# Mutations in a minibinder against the tail terminator

Target, the tail terminator: MKNSVINEAFDAVLSRFADDNNWQVLWPNVDEPDLTPPFLIPDLLVATPNQFGMQDDARMLRGIYQVRVITGSGSGVGDALAASEAIEQVFNDAFLPNDNSPGVVTADGVISLQFKAYSGTGFRGELGYTIPVSMQYTANGG

Starting binder: QSEKEMLAQHKLETMMQNAQQEGSPSPEEDEFLLALFKEVLEQSDFSEEQKAEALQKFKEILKKQ

Predicted structure:
Amino acid sequence: MKNSVINEAFDAVLSRFADDNNWQVLWPNVDEPDLTPPFLIPDLLVATPNQFGMQDDARMLRGIYQVRVITGSGSGVGDALAASEAIEQVFNDAFLPNDNSPGVVTADGVISLQFKAYSGTGFRGELGYTIPVSMQYTANGG
Amino acid sequence: QSEKEMLAQHKLETMMQNAQQEGSPSPEEDEFLLALFKEVLEQSDFSEEQKAEALQKFKEILKKQ
């Protein structure tokens, strides 16, 4: 499983949420200096896997996809809370294993959450009121 | 506490909560989880003392499983 495939799978879910709910997304490596709240910022952090000397079947990738929900200083916290809860739901629906789904199935394997998405306490960030939502995942290469 | 630390702290809390709920089925899993936890610490502005303390706490959570 490549990290680019993992990132694309998470970004696709975020993009669909953003389009369906009229949120803007500030993607990594995209310069949008005039973007104003509200918007979402994704961040992918990957762990370096330990290899077991087997060529292609021992690798297990782990990481965290984190979304910052950013709202304007004039908004009540309710908009940020509602968005964070909705984001939890869409990521849980897509990636959390259950009786009907193992997670997101790709050509290279399955990407799934190790546990349901976790929203943090909101705070005043540099770009506005911020709620982080974290998705700790596992990805098994085929 | 800077924004960078707040975001890193939330990632660490996510990992600690998940470890308490799921545990680890193998030493191999612990190794991957420790590597990820260290990556979060390296993205932070935490002091080396804070990083060592946080890492020790996470190791203790893994041992309790």

All structures and binding outcomes are computed predictions, and none has been measured experimentally.

## Leucine in place of Lys11, methionine in place of Phe32, glutamine in place of Leu33

Together, Leu11, Met32 and Gln33 give a far looser predicted binder than the starting sequence, which remains the working design. Position 11 loses its salt bridge to target Asp43, and position 32 no longer touches target Pro49. Gln33 exchanges packing against target Arg62 for hydrogen bonds to target Gln114 and Gln136. Binder Leu7 and His10 also lose hydrogen bonds, and no single mutation can be blamed.

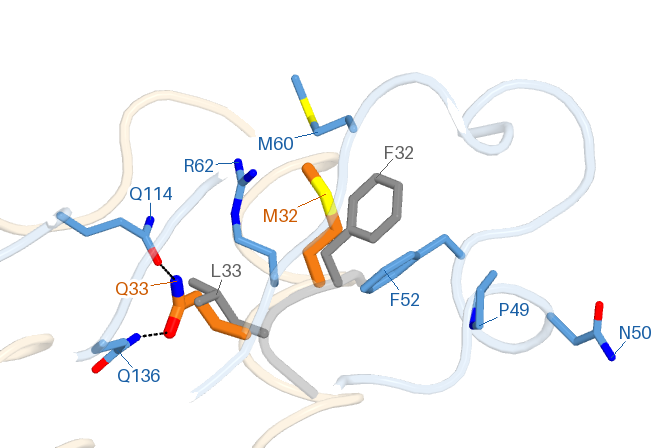
Methionine in place of Phe32 and glutamine in place of Leu33 (old side chains gray, new orange), with target Pro49, Arg62, Gln114 and Gln136 (blue). Here and below, any dashes link polar atoms that lie close in one sampled model; only those that persist from model to model count as bonds in the text.

## Proline in place of Glu13

Compared with the working design, the Pro13 variant has far worse predicted binding. Glu13 only grazes target Tyr118, yet the variant cannot be placed reliably. Proline lacks a backbone amide hydrogen and probably disrupts the first helix.

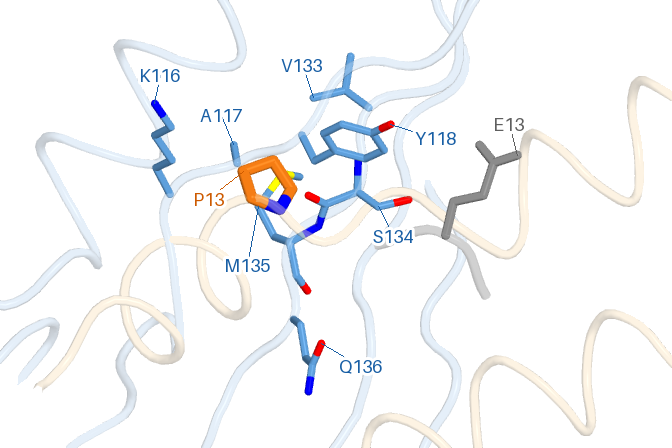
Proline in place of Glu13, overlaid on the earlier pose near target Tyr118.

## Valine in place of Glu31, serine in place of Glu39, leucine in place of Val40

The variant carrying Val31, Ser39 and Leu40 is expected to bind far less tightly. In the second helix, position 31 loses a marginal contact with target Asn50, and position 39 leaves target Leu45, which position 40 still touches. These small differences do not explain so large a decline.

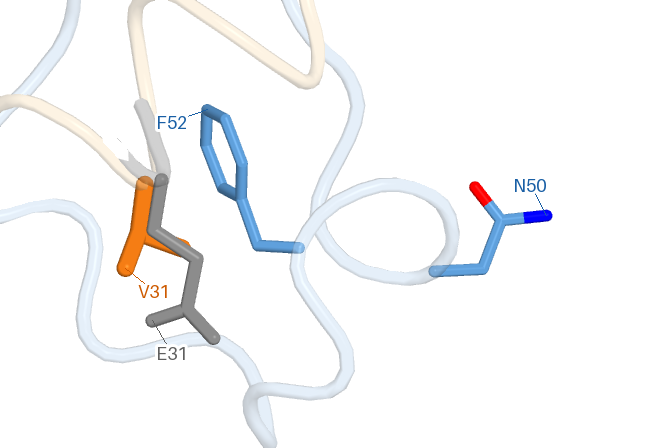
Valine in place of Glu31, with target Asn50 and Phe52.

## Asparagine in place of His10

Asn10 yields a tighter predicted binder and enters the working design. Like histidine, this first-helix residue hydrogen-bonds to target Ser134 and the backbone of target Tyr118. It gives up some packing and a bond to the backbone of target Pro132, but gains one to target Gln66. Binder Leu7 and Glu13 add packing, suggesting that the smaller amide lets the helix settle better.

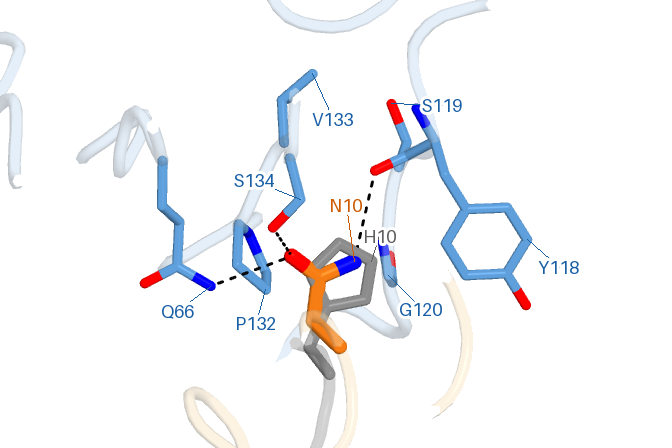
Asparagine in place of His10, with target Gln66, Tyr118, Pro132 and Ser134.

## Leucine in place of Met15, threonine in place of Glu22, glutamine in place of Phe32

Against the working design, the Leu15, Thr22 and Gln32 variant shows better computed binding, and all three mutations are kept. Position 15 retains target Ile64 and now reaches target Gln136, while position 22 stays on target Phe115. Gln32 preserves packing against target Arg62 and adds a hydrogen bond to the backbone of target Met60. Their separate contributions are unresolved.

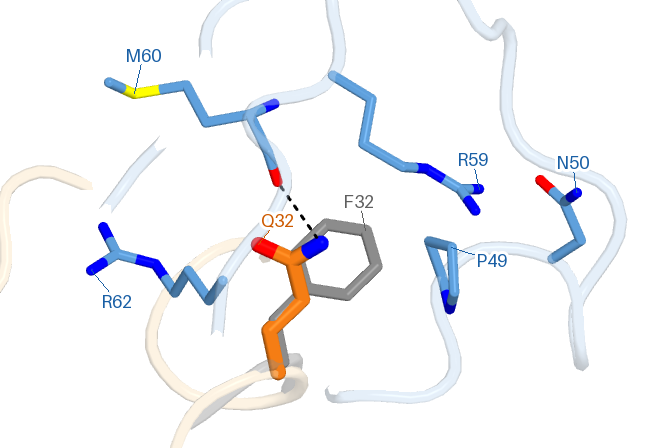
Glutamine in place of Phe32, with target Met60 and Arg62.

## Histidine in place of Asn10, leucine in place of Thr14, methionine in place of Leu15

The His10, Leu14 and Met15 variant is predicted to bind less tightly and is dropped. The two reversions remove the bond from position 10 to target Gln66 and the packing of position 15 against target Gln136. Leu14 newly reaches target Met135 and Gln136, apparently without compensating.

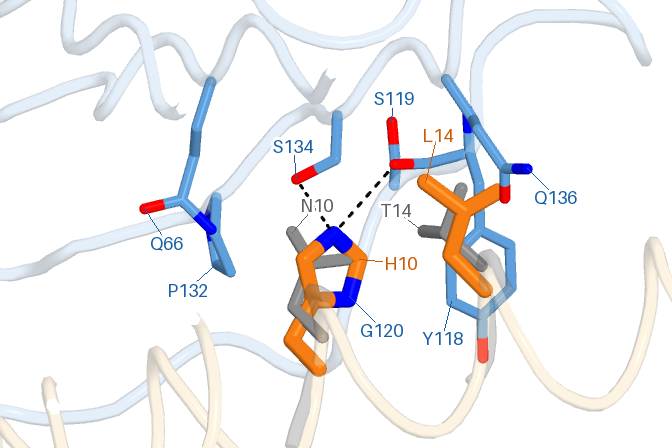
Histidine in place of Asn10 and leucine in place of Thr14, with target Gln66, Tyr118 and Gln136.

## Tyrosine in place of Glu3, valine in place of Glu28, glutamate in place of Leu36

Introducing Tyr3, Val28 and Glu36 produces a far looser modelled binder, which is set aside. The pose changes: position 3 loses its salt bridge to target Arg68 and lies against target Glu32 and Pro33. Leu36 had covered target Leu45, Ala47, Gly63 and Ile64, whereas glutamate keeps only the first and approaches the like charge of target Asp43. A carboxylate probably suits this nonpolar patch poorly. Val28 makes little contact.

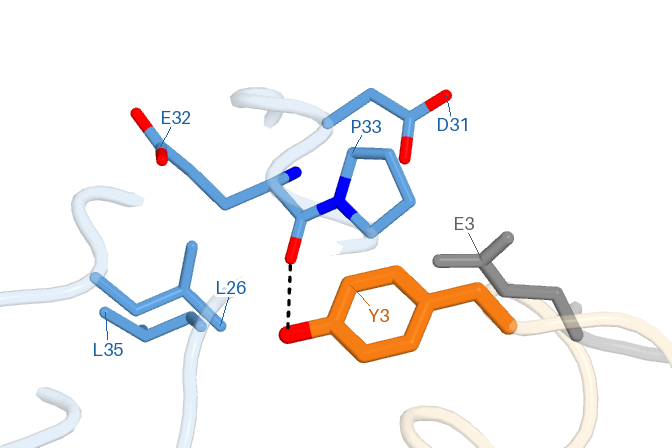
Tyrosine in place of Glu3, with the old binder overlaid on the new pose near target Glu32 and Pro33.

## Glutamine in place of Lys11, valine in place of Leu12, lysine in place of Gln17

Predicted binding of the Gln11, Val12 and Lys17 variant roughly equals that of the working design, which stands. Gln11 trades the salt bridge to target Asp43 for a hydrogen bond to target Gln66, suggesting that the charge is dispensable. Position 12 stays off the interface, and position 17 still rests on target Tyr118.

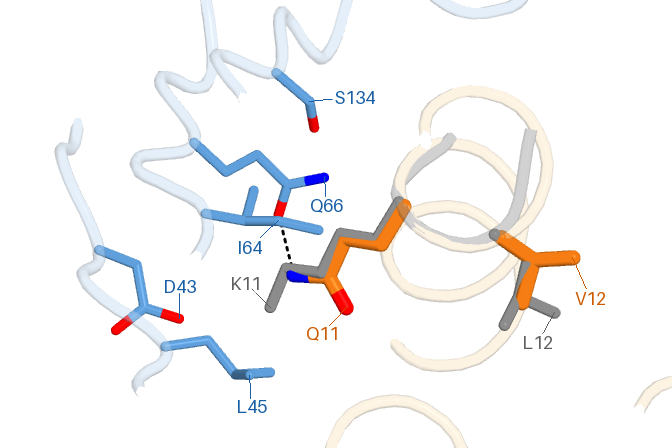
Glutamine in place of Lys11 and valine in place of Leu12, with target Asp43, Ile64 and Gln66.

## Glycine in place of Glu3, glutamate in place of Met6, phenylalanine in place of Leu36

The Gly3, Glu6 and Phe36 variant is expected to bind far less tightly and is discarded. No dependable pose emerges, so explanations are tentative. Glycine cannot form the salt bridge to target Arg68, glutamate puts charge where Met6 met target Phe123, and phenylalanine may crowd the surface around target Gly63.

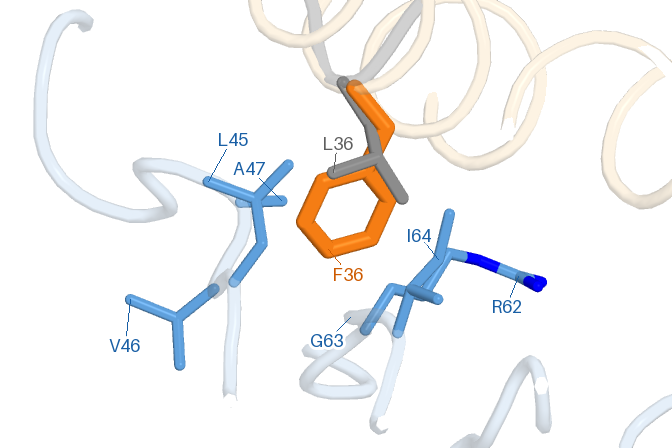
Phenylalanine in place of Leu36, overlaid on the earlier pose near target Leu45, Ala47 and Gly63.

## Proline in place of Leu15, serine in place of Gly23, glutamate in place of Leu33

With Pro15, Ser23 and Glu33, the result is a far looser predicted binder, and none is kept. Its position on the target is uncertain. Previously, Leu15 touched target Ile64 and Gln136, Leu33 touched target Arg62, and loop residue Gly23 had no stable partner. Another proline within the first helix is a plausible cause, though it is not isolated here.

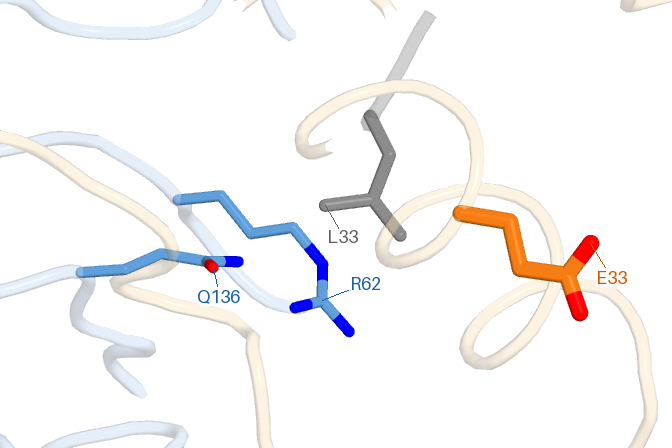
Glutamate in place of Leu33, overlaid on the earlier pose near target Arg62 and Gln136.

## Methionine in place of Phe37

Set against the working design, the Met37 variant has about equivalent computed binding and is not adopted. Neither side chain consistently contacts the target from this second-helix position, which may explain the tolerance.

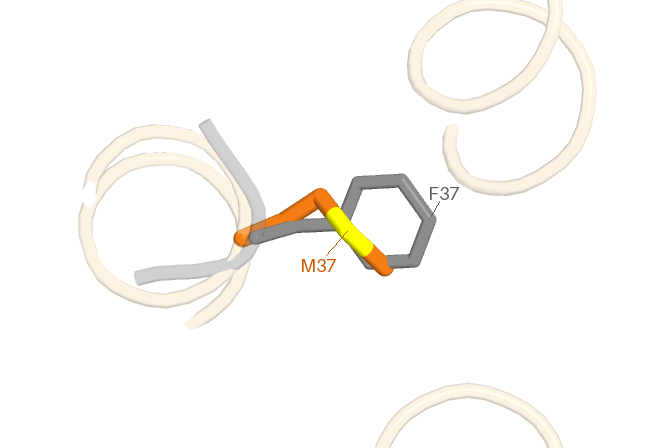
Methionine in place of Phe37, with no target residue near enough to show.

## Arginine in place of Gln17, glutamine in place of Glu28, aspartate in place of Leu33

The Arg17, Gln28 and Asp33 variant is predicted to bind more tightly and becomes the working design. Arg17 keeps contact with target Tyr118 and extends to target Phe115 and Lys116, hydrogen-bonding to the latter's backbone. Where leucine only lay against target Arg62, Asp33 also forms a salt bridge with it and a hydrogen bond to target Gln136. Gln28 merely brushes target Met60. Either set of new polar contacts could underlie the gain.

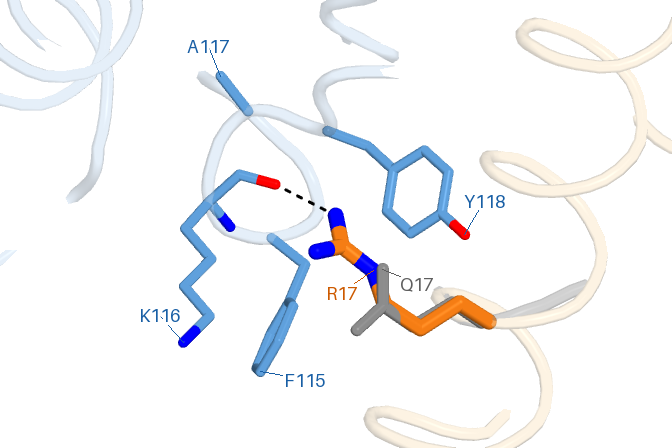
Arginine in place of Gln17, with target Phe115, Lys116 and Tyr118.

## Arginine in place of Lys4, leucine in place of Thr14, alanine in place of Thr22

Combining Arg4, Leu14 and Ala22 gives a binder modelled as about as tight as the working design, which is retained. Leu14 adds packing against target Ile64, Met135 and Gln136, but Ala22 scarcely reaches target Phe115, and binder Arg17 loses it. These effects may cancel. Position 4 remains without a steady partner.

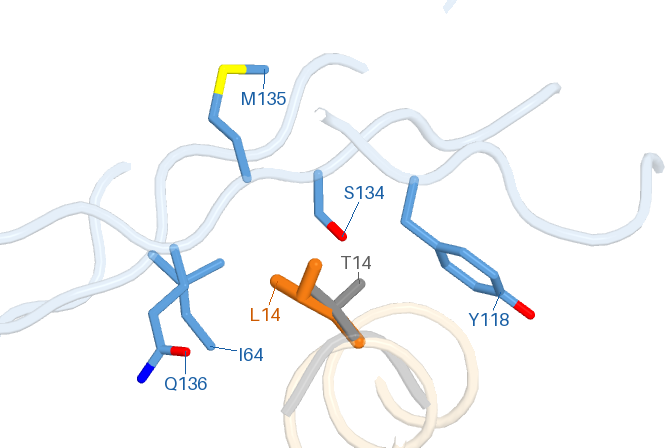
Leucine in place of Thr14, with target Ile64, Tyr118, Met135 and Gln136.

## Leucine in place of Thr14, alanine in place of Thr22, lysine in place of Pro27

Relative to the working design, the Leu14, Ala22 and Lys27 variant has similar predicted binding and is not carried forward. Leu14 again broadens its packing while binder positions 17 and 22 lose some, and neither residue at position 27 engages the target. Extra contact at one position need not improve the whole interface.

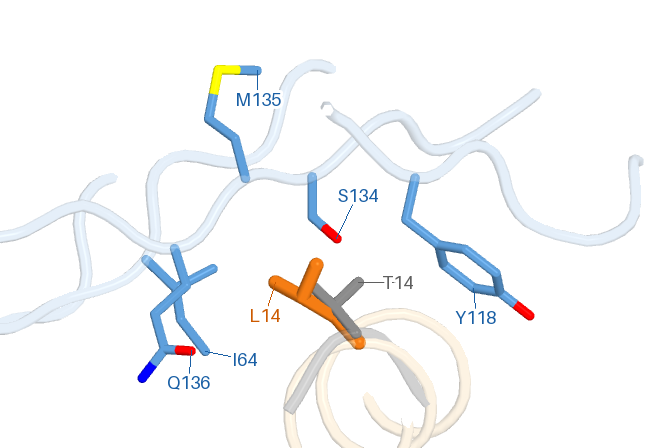
Leucine in place of Thr14, beside target Ile64, Tyr118 and Ser134.

## Aspartate in place of Ala35

The Asp35 variant is expected to bind about as tightly, leaving the working design unchanged. Alanine skims target Thr48, and aspartate skims target Ala47 as well, so the charge probably sits too peripherally to matter.

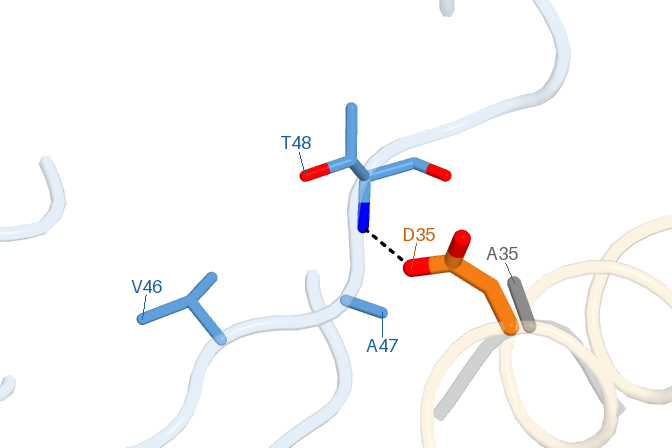
Aspartate in place of Ala35, with target Ala47 and Thr48.

## Arginine in place of Glu39

Arg39 gives a binder of much the same predicted affinity and is not kept. Both residues lie against target Leu45, and arginine adds a hydrogen bond to the backbone of target Val46. Tolerance of the reversed charge suggests that the aliphatic stem supplies the useful contact.

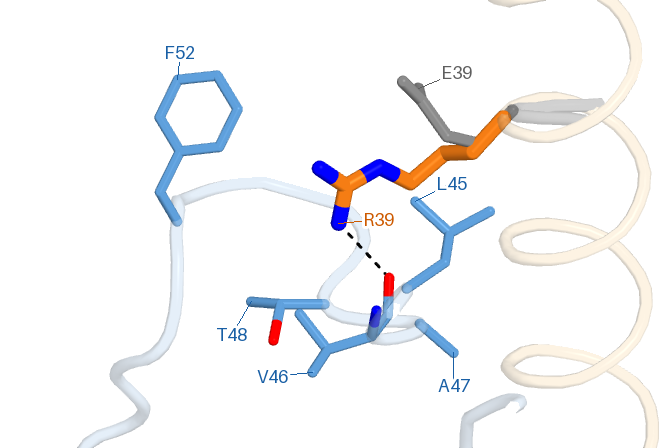
Arginine in place of Glu39, with target Leu45 and Val46.

## Histidine in place of Leu7, serine in place of Asn10, phenylalanine in place of Arg17

Compared with the working design, the His7, Ser10 and Phe17 variant has far worse computed binding and is rejected. Ser10 makes none of asparagine's hydrogen bonds, perhaps because it is too short, and Phe17 loses target Lys116. His7 hydrogen-bonds to target Arg68, whose salt bridge with binder Glu3 disappears. Any of these changes may contribute.

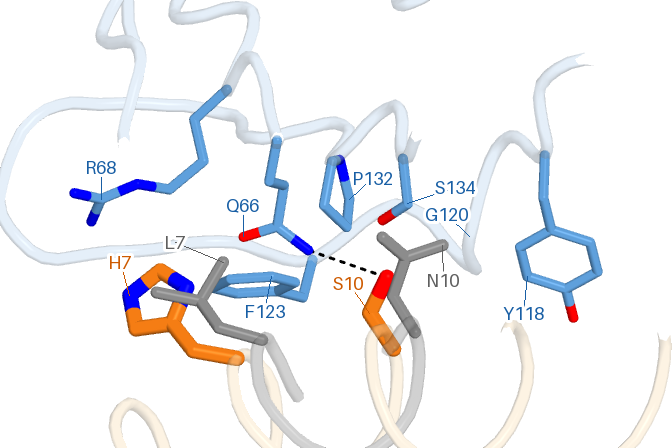
Serine in place of Asn10 and histidine in place of Leu7, with target Gln66, Arg68, Pro132 and Ser134.

## The final design and what the predictions favor

The best design carries Asn10, Leu15, Arg17, Thr22, Gln28, Gln32 and Asp33, and its predicted binding is far better than that of the starting binder, with a confidently modelled interface.

Final binder: QSEKEMLAQNKLETLMRNAQQTGSPSPQEDEQDLALFKEVLEQSDFSEEQKAEALQKFKEILKKQ

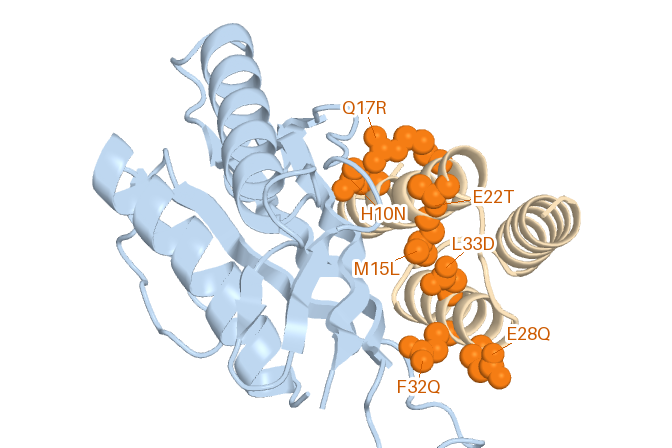
The final complex, with the target pale blue, the binder pale orange and side chains that differ from the start as orange spheres.

Along the binder's first helix, the predictions favor a compact amide at position 10 that bonds to target Gln66, Ser134 and the Tyr118 backbone, the only gain traced to a single mutation. The favored designs also pair Glu3 with target Arg68, set nonpolar Met6 and Leu7 against target Phe123, and keep a long polar residue at position 11. Leu15 on target Ile64 and Arg17 along target Phe115, Lys116 and Tyr118 are supported as parts of combinations.

On the second helix, the predictions favor polar and acidic residues (Glu29, Gln32 and Asp33) around target Arg62, leucine at position 36 on the nonpolar patch by target Leu45, and a long side chain of either charge at position 39. They argue against proline within the first helix and, less certainly because the mutations come in groups, against removing the acid at position 3, shortening position 10 to serine, or placing charge or an aromatic ring at position 36.